# Substitutions in a minibinder against an HPt domain-containing protein

The target is an HPt domain-containing protein from an unclassified Fibrobacter.

Target sequence: MTLQELYAKINGNYAEAQNRLMKESFIEKFALMYLKDDSFVSLQNAISAGSIPDCFRAAHTLKGVAANLAFTELQQAASELTEQLRPQTAPADAAMVEVLKVAHEKVVAALNEYNASK

Starting binder sequence: SKKEEKKKREKKFNKKSEKLIKALRKLSDILENEDPSKEELDKYEKEIIELKYQVFKLDPDPGGEKSDRLLKEAQEAADKAQKLLIKRQDEAAQ

The two are predicted to dock like this:
């Protein structure tokens, strides 16, 4: 599987990844760092702890990671949750968390498939 | 407090962004003025990737239209380093 095929599977923007992340070998390294990124796990922990400030921080961080990796579908899901949490007056919306979880799992699965194919 | 946390995160973002800019400029300087080994290049590239990923996590307006001055400066430094890396790769392939 190529990097371009990886980005297509996750509904990402490969052209933007090329613009943001320098050369192709860097795109690969940046994308694979997502497998070690703790932002989604931090969100899950914050939800379990009932900590709205920690939920916002994790969602906002995940949006930043996704935006800069050009994981556009993941970025959109994280952005919607970030905006829902920004006033810090309500817990994370369960439907938005589910959308984000599905997008996150899609990225992880595709990255694992990419790793297995190289 | 929310304000104090935001200020600390912004200070961290500025610090990491300045380190990233410095590392990118150092790489360009080495590519222009020295003959670095593959191992030396790998070390500089690894540092740049790690710093840039930390900047991603601290980005105050991810995906937004507003361009931060330090992010613009980092992008300019990255563009220069990328051109030098591509040129070196092309010359090694000939």
């Amino acid at each position: 599987m190529t990097l371009q095929e990886l980005y297509a599977k996750i509904n990402g923007n490969y052209a933007e990844a090329q613009n943001r992340l320098m050369k192709e070998s860097f795109i690969e390294k940046f994308a694979l760092m997502y497998l070690k990124d703790d932002s989604f796990v931090s969100l899950q922990n914050a939800i379990s702890a009932g900590s709205i400030p920690d939920c916002f921080r994790a969602a906002h961080t995940l949006k930043g990671v996704a935006a800069n990796l050009a994981f556009t579908e993941l970025q959109q899901a994280a952005s919607e949750l970030t905006e829902q949490l920004r006033p810090q007056t309500a817990p994370a919306d369960a439907a938005m968390v589910e959308v984000l979880k599905v997008a996150h799992e899609k990225v992880v699965a595709a990255l694992n498939e990419y790793n297995a194919s190289k | 407090s929310k304000k104090e946390e935001k200020k600390k995160r912004e200070k961290k973002f500025n610090k990491k962004s300045e380190k990233l800019i410095k590392a990118l400029r150092k790489l360009s300087d080495i590519l222009e003025n020295e003959d670095p080994s593959k191992e030396e290049l790998d070390k500089y590239e690894k540092e740049i990737i790690e710093l840039k990923y930390q900047v991603f996590k601290l980005d105050p307006d991810p995906g937004g239209e507003k361009s931060d001055r330090l992010l613009k400066e980092a992008q300019e430094a990255a563009d220069k380093a990328q051109k030098l890396l591509i040129k070196r790769q092309d010359e090694a392939a000939q």

All structures and changes in binding described here are computed predictions, unconfirmed by measurement.

## I49→L

Carrying I49→L, the design is predicted to be a weaker binder than the starting sequence, which remains the parent. Both isoleucine and leucine at this helix 2 position rest against target F26, K29 and F30, but binder Y53 loses contact with target L69. Moving the side chain's branch point may disturb the fit of the helix even though its volume is unchanged.

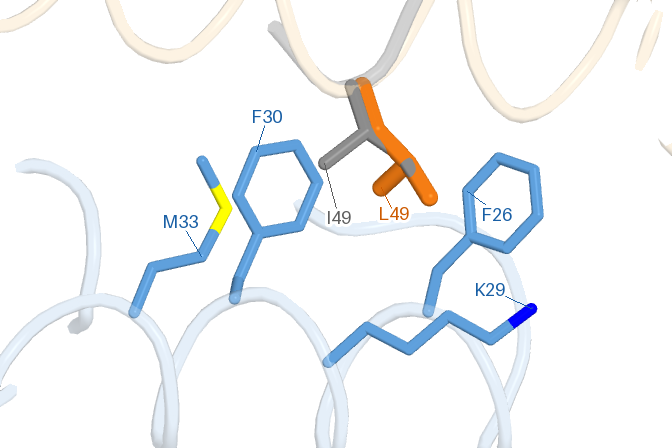
I49→L beside target F26, K29, F30 and M33, with the old side chain gray, the new one orange and target residues blue. The close-ups each come from a single predicted structure, whose polar contacts are dashed; the text goes by what most predictions agree on, which may be fewer bonds.

## L24→Y/K52→L

Judged against the parent sequence, L24→Y/K52→L confers diminished predicted binding. On helix 1, tyrosine leans on target M22, which leucine only grazed, while binder A78 loses its contact with that methionine. On helix 2, L52 still meets target F30 but cannot donate lysine's hydrogen bond to the backbone of target R20. That loss is a plausible cost, although the two substitutions cannot be weighed separately.

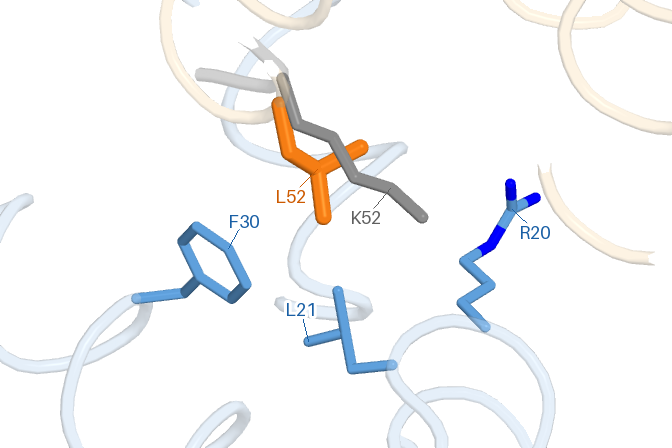
K52→L with target R20, L21 and F30.

## Q82→N

The modelled interaction between the target and the Q82→N variant benefits greatly. The shorter amide on helix 3 stays against target M22 and adds a hydrogen bond to the backbone of target K23. Binder L24, Q75 and L85 also engage target M22, the N19 backbone and K23, respectively. Removing a methylene apparently lets the binder settle around this target loop, and the variant becomes the parent sequence.

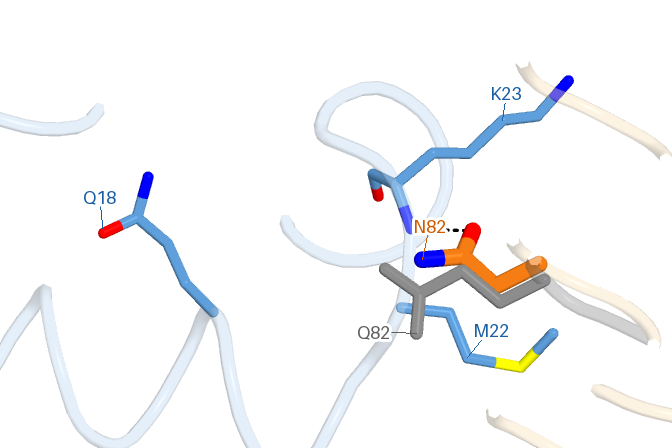
Q82→N with target Q18, M22 and K23.

## F56→W

For the binder carrying F56→W, predicted association is strongly disfavored relative to the parent sequence. F56, on helix 2, sits among target L21, F30, N68 and L69. Tryptophan keeps these neighbors and hydrogen-bonds to N68, but binder D59 loses its own bond to N68, and binder Y53 parts from target L69. The larger ring seems to fit only at the expense of nearby interactions.

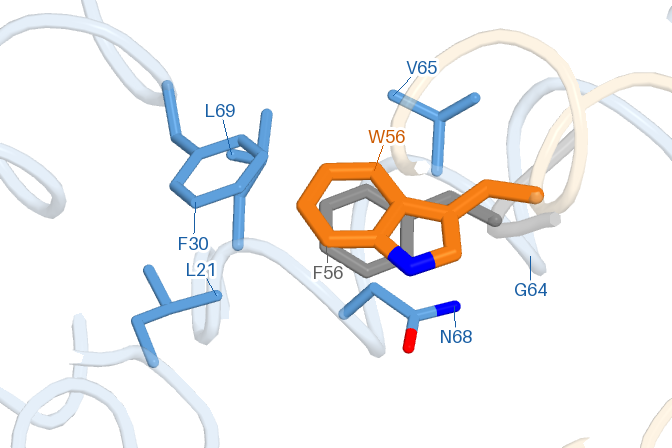
F56→W with target L21, F30, N68 and L69.

## F56→Y

Carrying F56→Y, the design is expected to be a much weaker binder than the parent sequence. Tyrosine hydrogen-bonds to target R20 and still touches N68, but leaves the nonpolar L21, F30 and L69. Binder K52 and D59 also lose their hydrogen bonds to the target. Burying a hydroxyl is costly, which may explain why the ring shifts toward a polar partner.

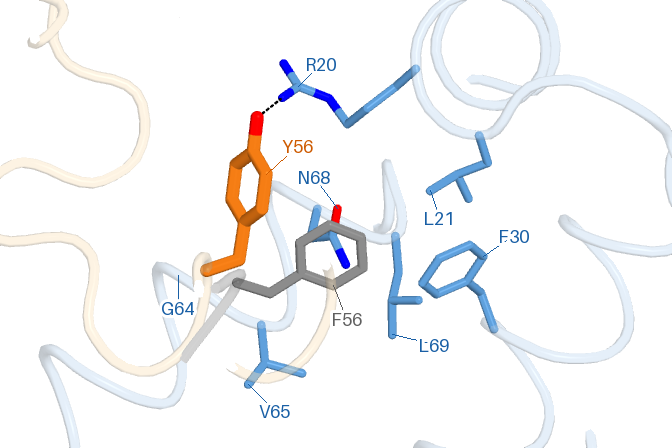
F56→Y with target R20, L21, F30, N68 and L69.

## Y53→M

Against the parent sequence, Y53→M confers sharply diminished computed binding. This helix 2 tyrosine spans target M33, D37, V65 and L69 and hydrogen-bonds to D37. Methionine retains only M33, and binder F56 loses target F30 and L69. The tyrosine therefore appears both to cover its own patch and to support the neighboring ring.

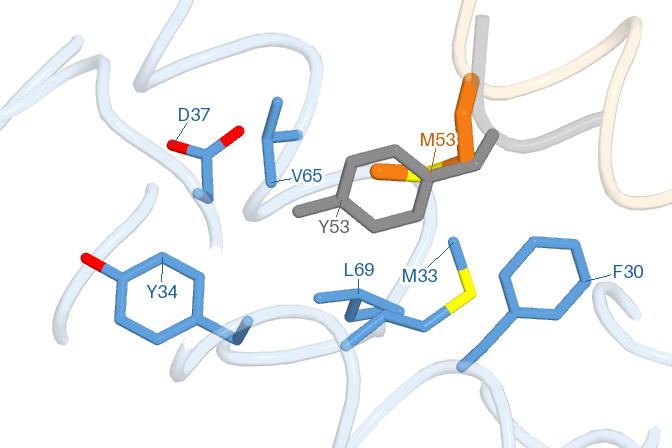
Y53→M with target M33, D37, V65 and L69.

## D59→N

The predicted interaction between the target and the D59→N variant suffers greatly. In the loop after helix 2, aspartate hydrogen-bonds to target N68, whereas asparagine finds no lasting partner. Binder R9 also loses its bonds to target H60 and T61. At this side-chain length, a neutral amide may hold N68 less well than a carboxylate does.

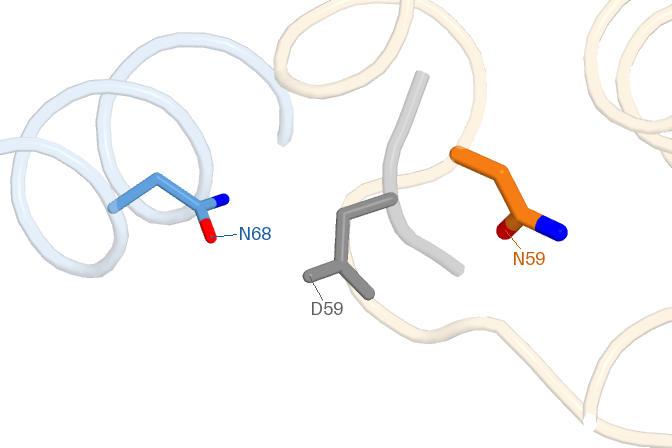
D59→N with target N68.

## I49→V

With I49→V, computed association is disfavored relative to the parent sequence. Valine preserves isoleucine's branching and its contacts with target F26, K29 and F30, and even adds M33. Elsewhere, some contacts form while binder R9 loses its bond to target H60. These mixed changes do not clearly explain the result.

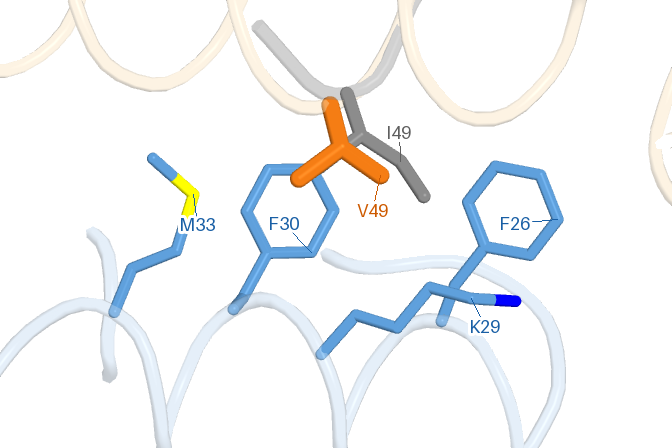
I49→V with target F26, K29, F30 and M33.

## E5→Y/I49→F

Carrying E5→Y/I49→F, the design is predicted to bind far more weakly than the parent sequence. On helix 1, tyrosine lies against target R57 but forfeits glutamate's salt bridge to it. F49 adds target M33 to the position's contacts, while binder Y53 loses packing against target D37 and V65. The missing charge pair, crowding by the new ring, or both could be responsible.

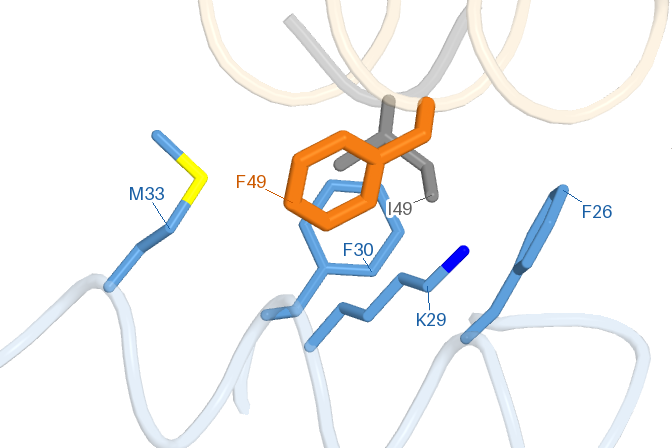
I49→F with target F26, K29, F30 and M33.

## L24→M/N82→G

Judged against the parent sequence, L24→M/N82→G confers greatly diminished modelled binding. Both original residues rest on target M22, and both replacements merely brush it. Glycine also lacks the amide that bonded to the backbone of target K23, and it generally destabilizes helices. The hold on this target loop probably loosens, though this variant alone cannot apportion the loss.

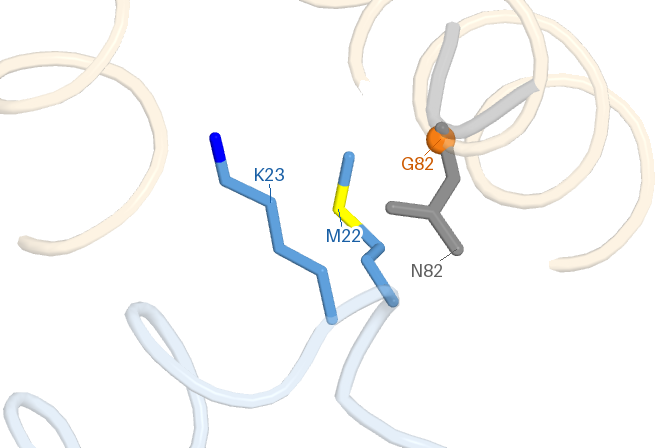
N82→G with target M22 and K23.

## K57→P

The computed interaction between the target and the K57→P variant suffers severely. Binder K57, on helix 2, forms a salt bridge with target D38 and lies against T61. The variant cannot be placed reliably on the target, so its contacts are unknown. Proline removes the positive charge and may also distort the helix carrying binder Y53 and F56.

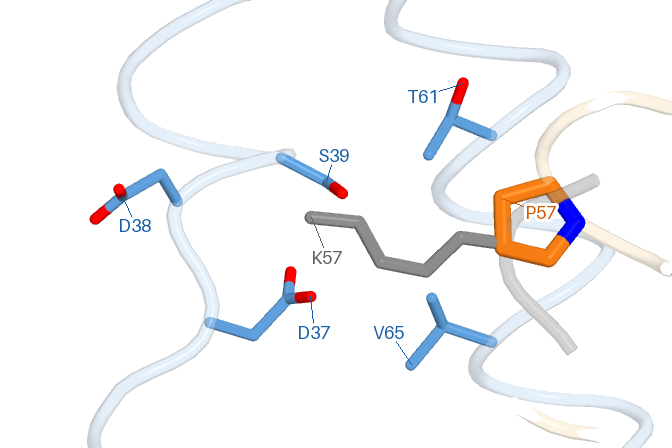
K57→P with target D37, D38, S39, T61 and V65.

## Y53→H

For the binder carrying Y53→H, predicted association is heavily disfavored relative to the parent sequence. Here too, no dependable arrangement of the complex emerges. Histidine is aromatic but smaller and more polar than tyrosine, and presumably cannot both cover target M33, V65 and L69 and reach D37.

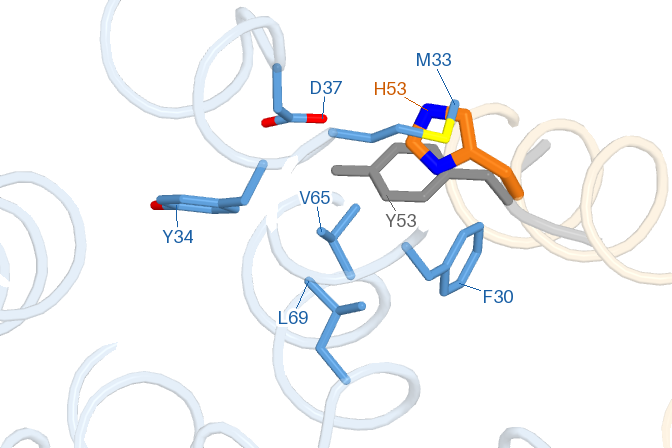
Y53→H with target M33, D37, V65 and L69.

## Q89→N

Carrying Q89→N, the design is expected to be a weaker binder than the parent sequence. This helix 3 glutamine only skims target K23, and asparagine makes no persistent contact. So small a difference does not readily account for the outcome, but the shortening favored at position 82 is evidently no general rule.

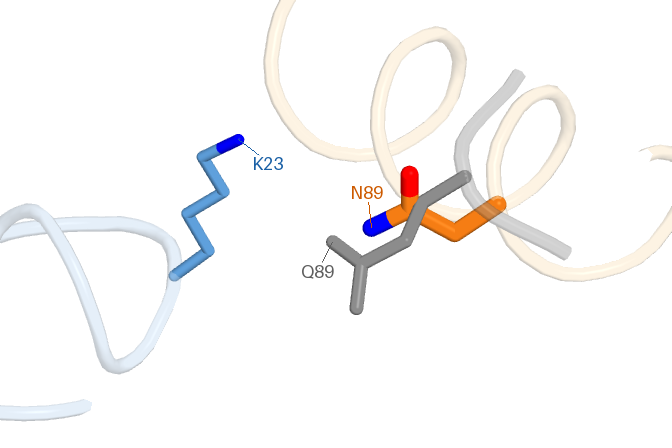
Q89→N with target K23.

## D59→Q

Against the parent sequence, D59→Q confers improved predicted binding. Glutamine preserves the hydrogen bond to target N68, while the binder loop exchanges contacts: P62 leaves target K63 and G64, and D61 forms a salt bridge with K63. A negative charge at position 59 thus seems dispensable, and glutamine's extra reach may keep the bond that asparagine lost. Q59 joins N82 in the parent sequence.

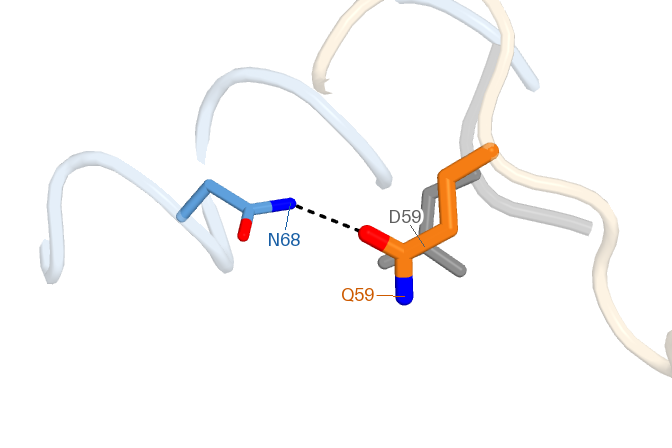
D59→Q with target N68.

## K52→R/K57→R

The modelled interaction between the target and the K52→R/K57→R variant benefits. Binder R52 repeats lysine's contacts with target F30 and the R20 backbone. Binder R57 retains target D38, T61 and V65, adding a salt bridge to D37 and a hydrogen bond to S39. Elsewhere, binder Q75 bonds to the backbone of target R20.

Arginine's broad guanidinium group can serve several acceptors at once, which plausibly suits the acidic patch, although neither substitution is tested alone. Both are carried forward.

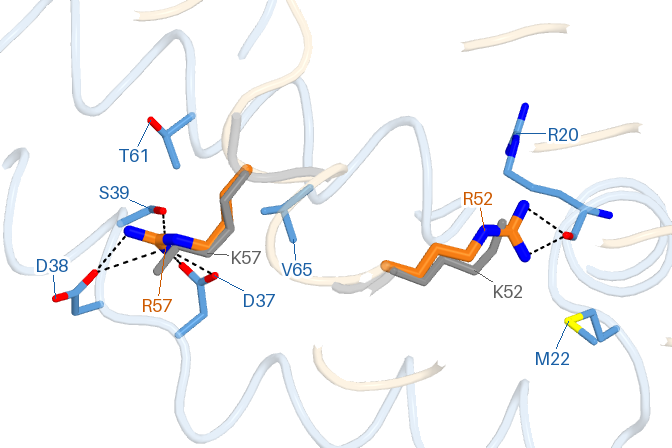
K52→R/K57→R with target R20, D37, D38, S39, T61 and V65.

## K2→G/F56→L

With K2→G/F56→L, computed association is strongly disfavored relative to the parent sequence. At the start of helix 1, glycine gives up lysine's hydrogen bond to the backbone of target P87 and its contact with Q88. L56 touches target V65 and N68 but no longer reaches L21, F30 or L69. The salt bridge from binder E5 to target R57 also disappears. An underfilled pocket is a reasonable explanation, but the loss of K2 may contribute.

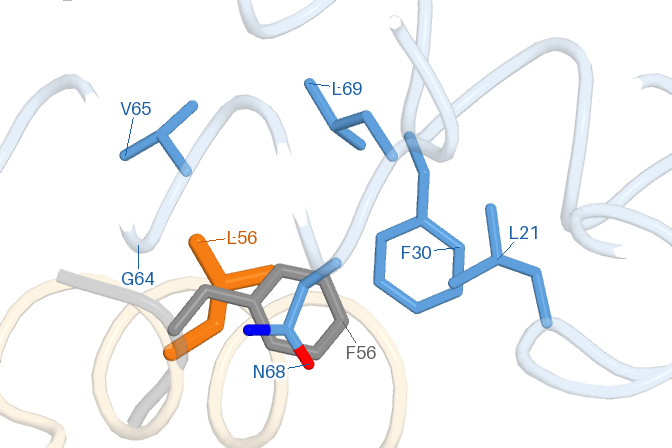
F56→L with target L21, F30, V65, N68 and L69.

## L24→M

Carrying L24→M alone, the design is predicted to bind about as well as the parent sequence, which is retained. Methionine does not maintain leucine's contact with target M22, so that contact appears to matter little. This points to N82→G as the main cost in L24→M/N82→G, although the parent sequence has changed since then.

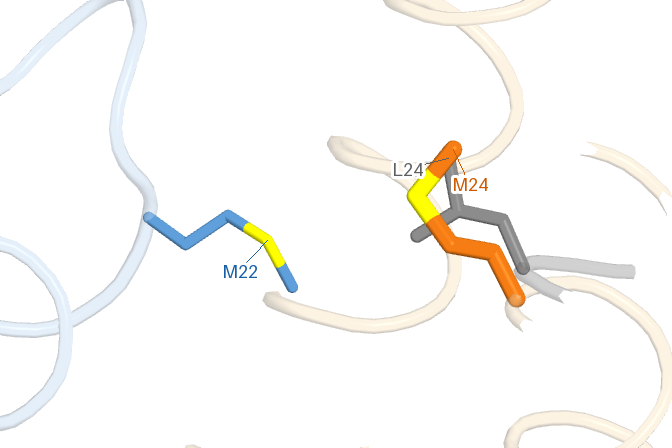
L24→M with target M22.

## A78→M

Judged against the parent sequence, A78→M confers much diminished predicted binding. The helix 3 alanine sits against target M22, and methionine extends to F26 as well. However, binder L24 loses target M22, and binder Q75 loses its bond to the backbone of target R20. The longer side chain may act as a wedge between closely fitted surfaces.

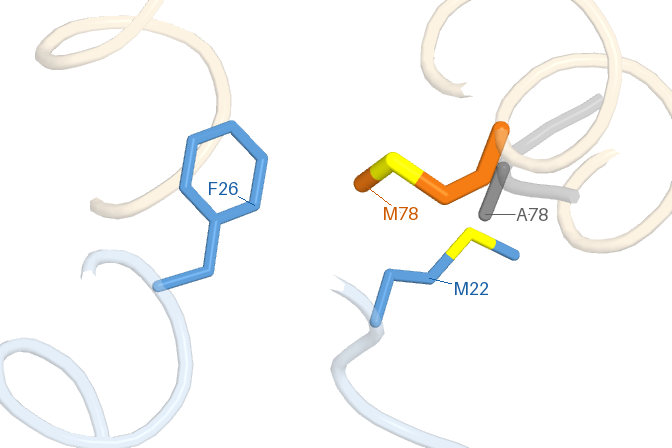
A78→M with target M22 and F26.

## K52→R/K57→R/D59→Q/Q82→N

The best design combines these four substitutions. It is predicted to bind far better than the starting sequence, and its interface is modelled with confidence.

Final binder sequence: SKKEEKKKREKKFNKKSEKLIKALRKLSDILENEDPSKEELDKYEKEIIELRYQVFRLQPDPGGEKSDRLLKEAQEAADKANKLLIKRQDEAAQ

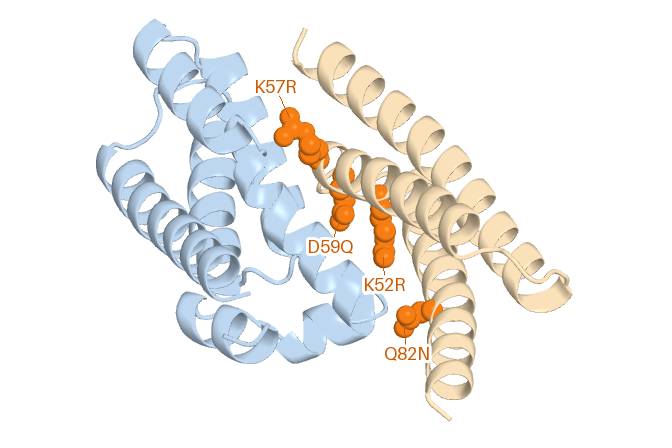
The final complex, with the target pale blue, the binder pale orange and the side chains that differ from the start as orange spheres.

The predictions favor a closely fitted core on binder helix 2. Isoleucine suits position 49, against target F26 and F30. Tyrosine at 53 combines nonpolar packing with a hydrogen bond to target D37, and phenylalanine at 56 fills the pocket lined by target L21, F30 and L69. Even conservative replacements at these positions lower predicted binding.

Around that core, the favored side chains are polar and of particular lengths: glutamine at 59 for target N68, asparagine at 82 for the backbone of target K23, and the jointly tested arginines at 52 and 57 for the target's R20 backbone and acidic D37 and D38. The predictions argue against bulk at 78, proline at 57, asparagine at 59 or 89, and probably glycine at 82. They also caution against enlarging a side chain to gain a contact when its neighbors lose theirs in return.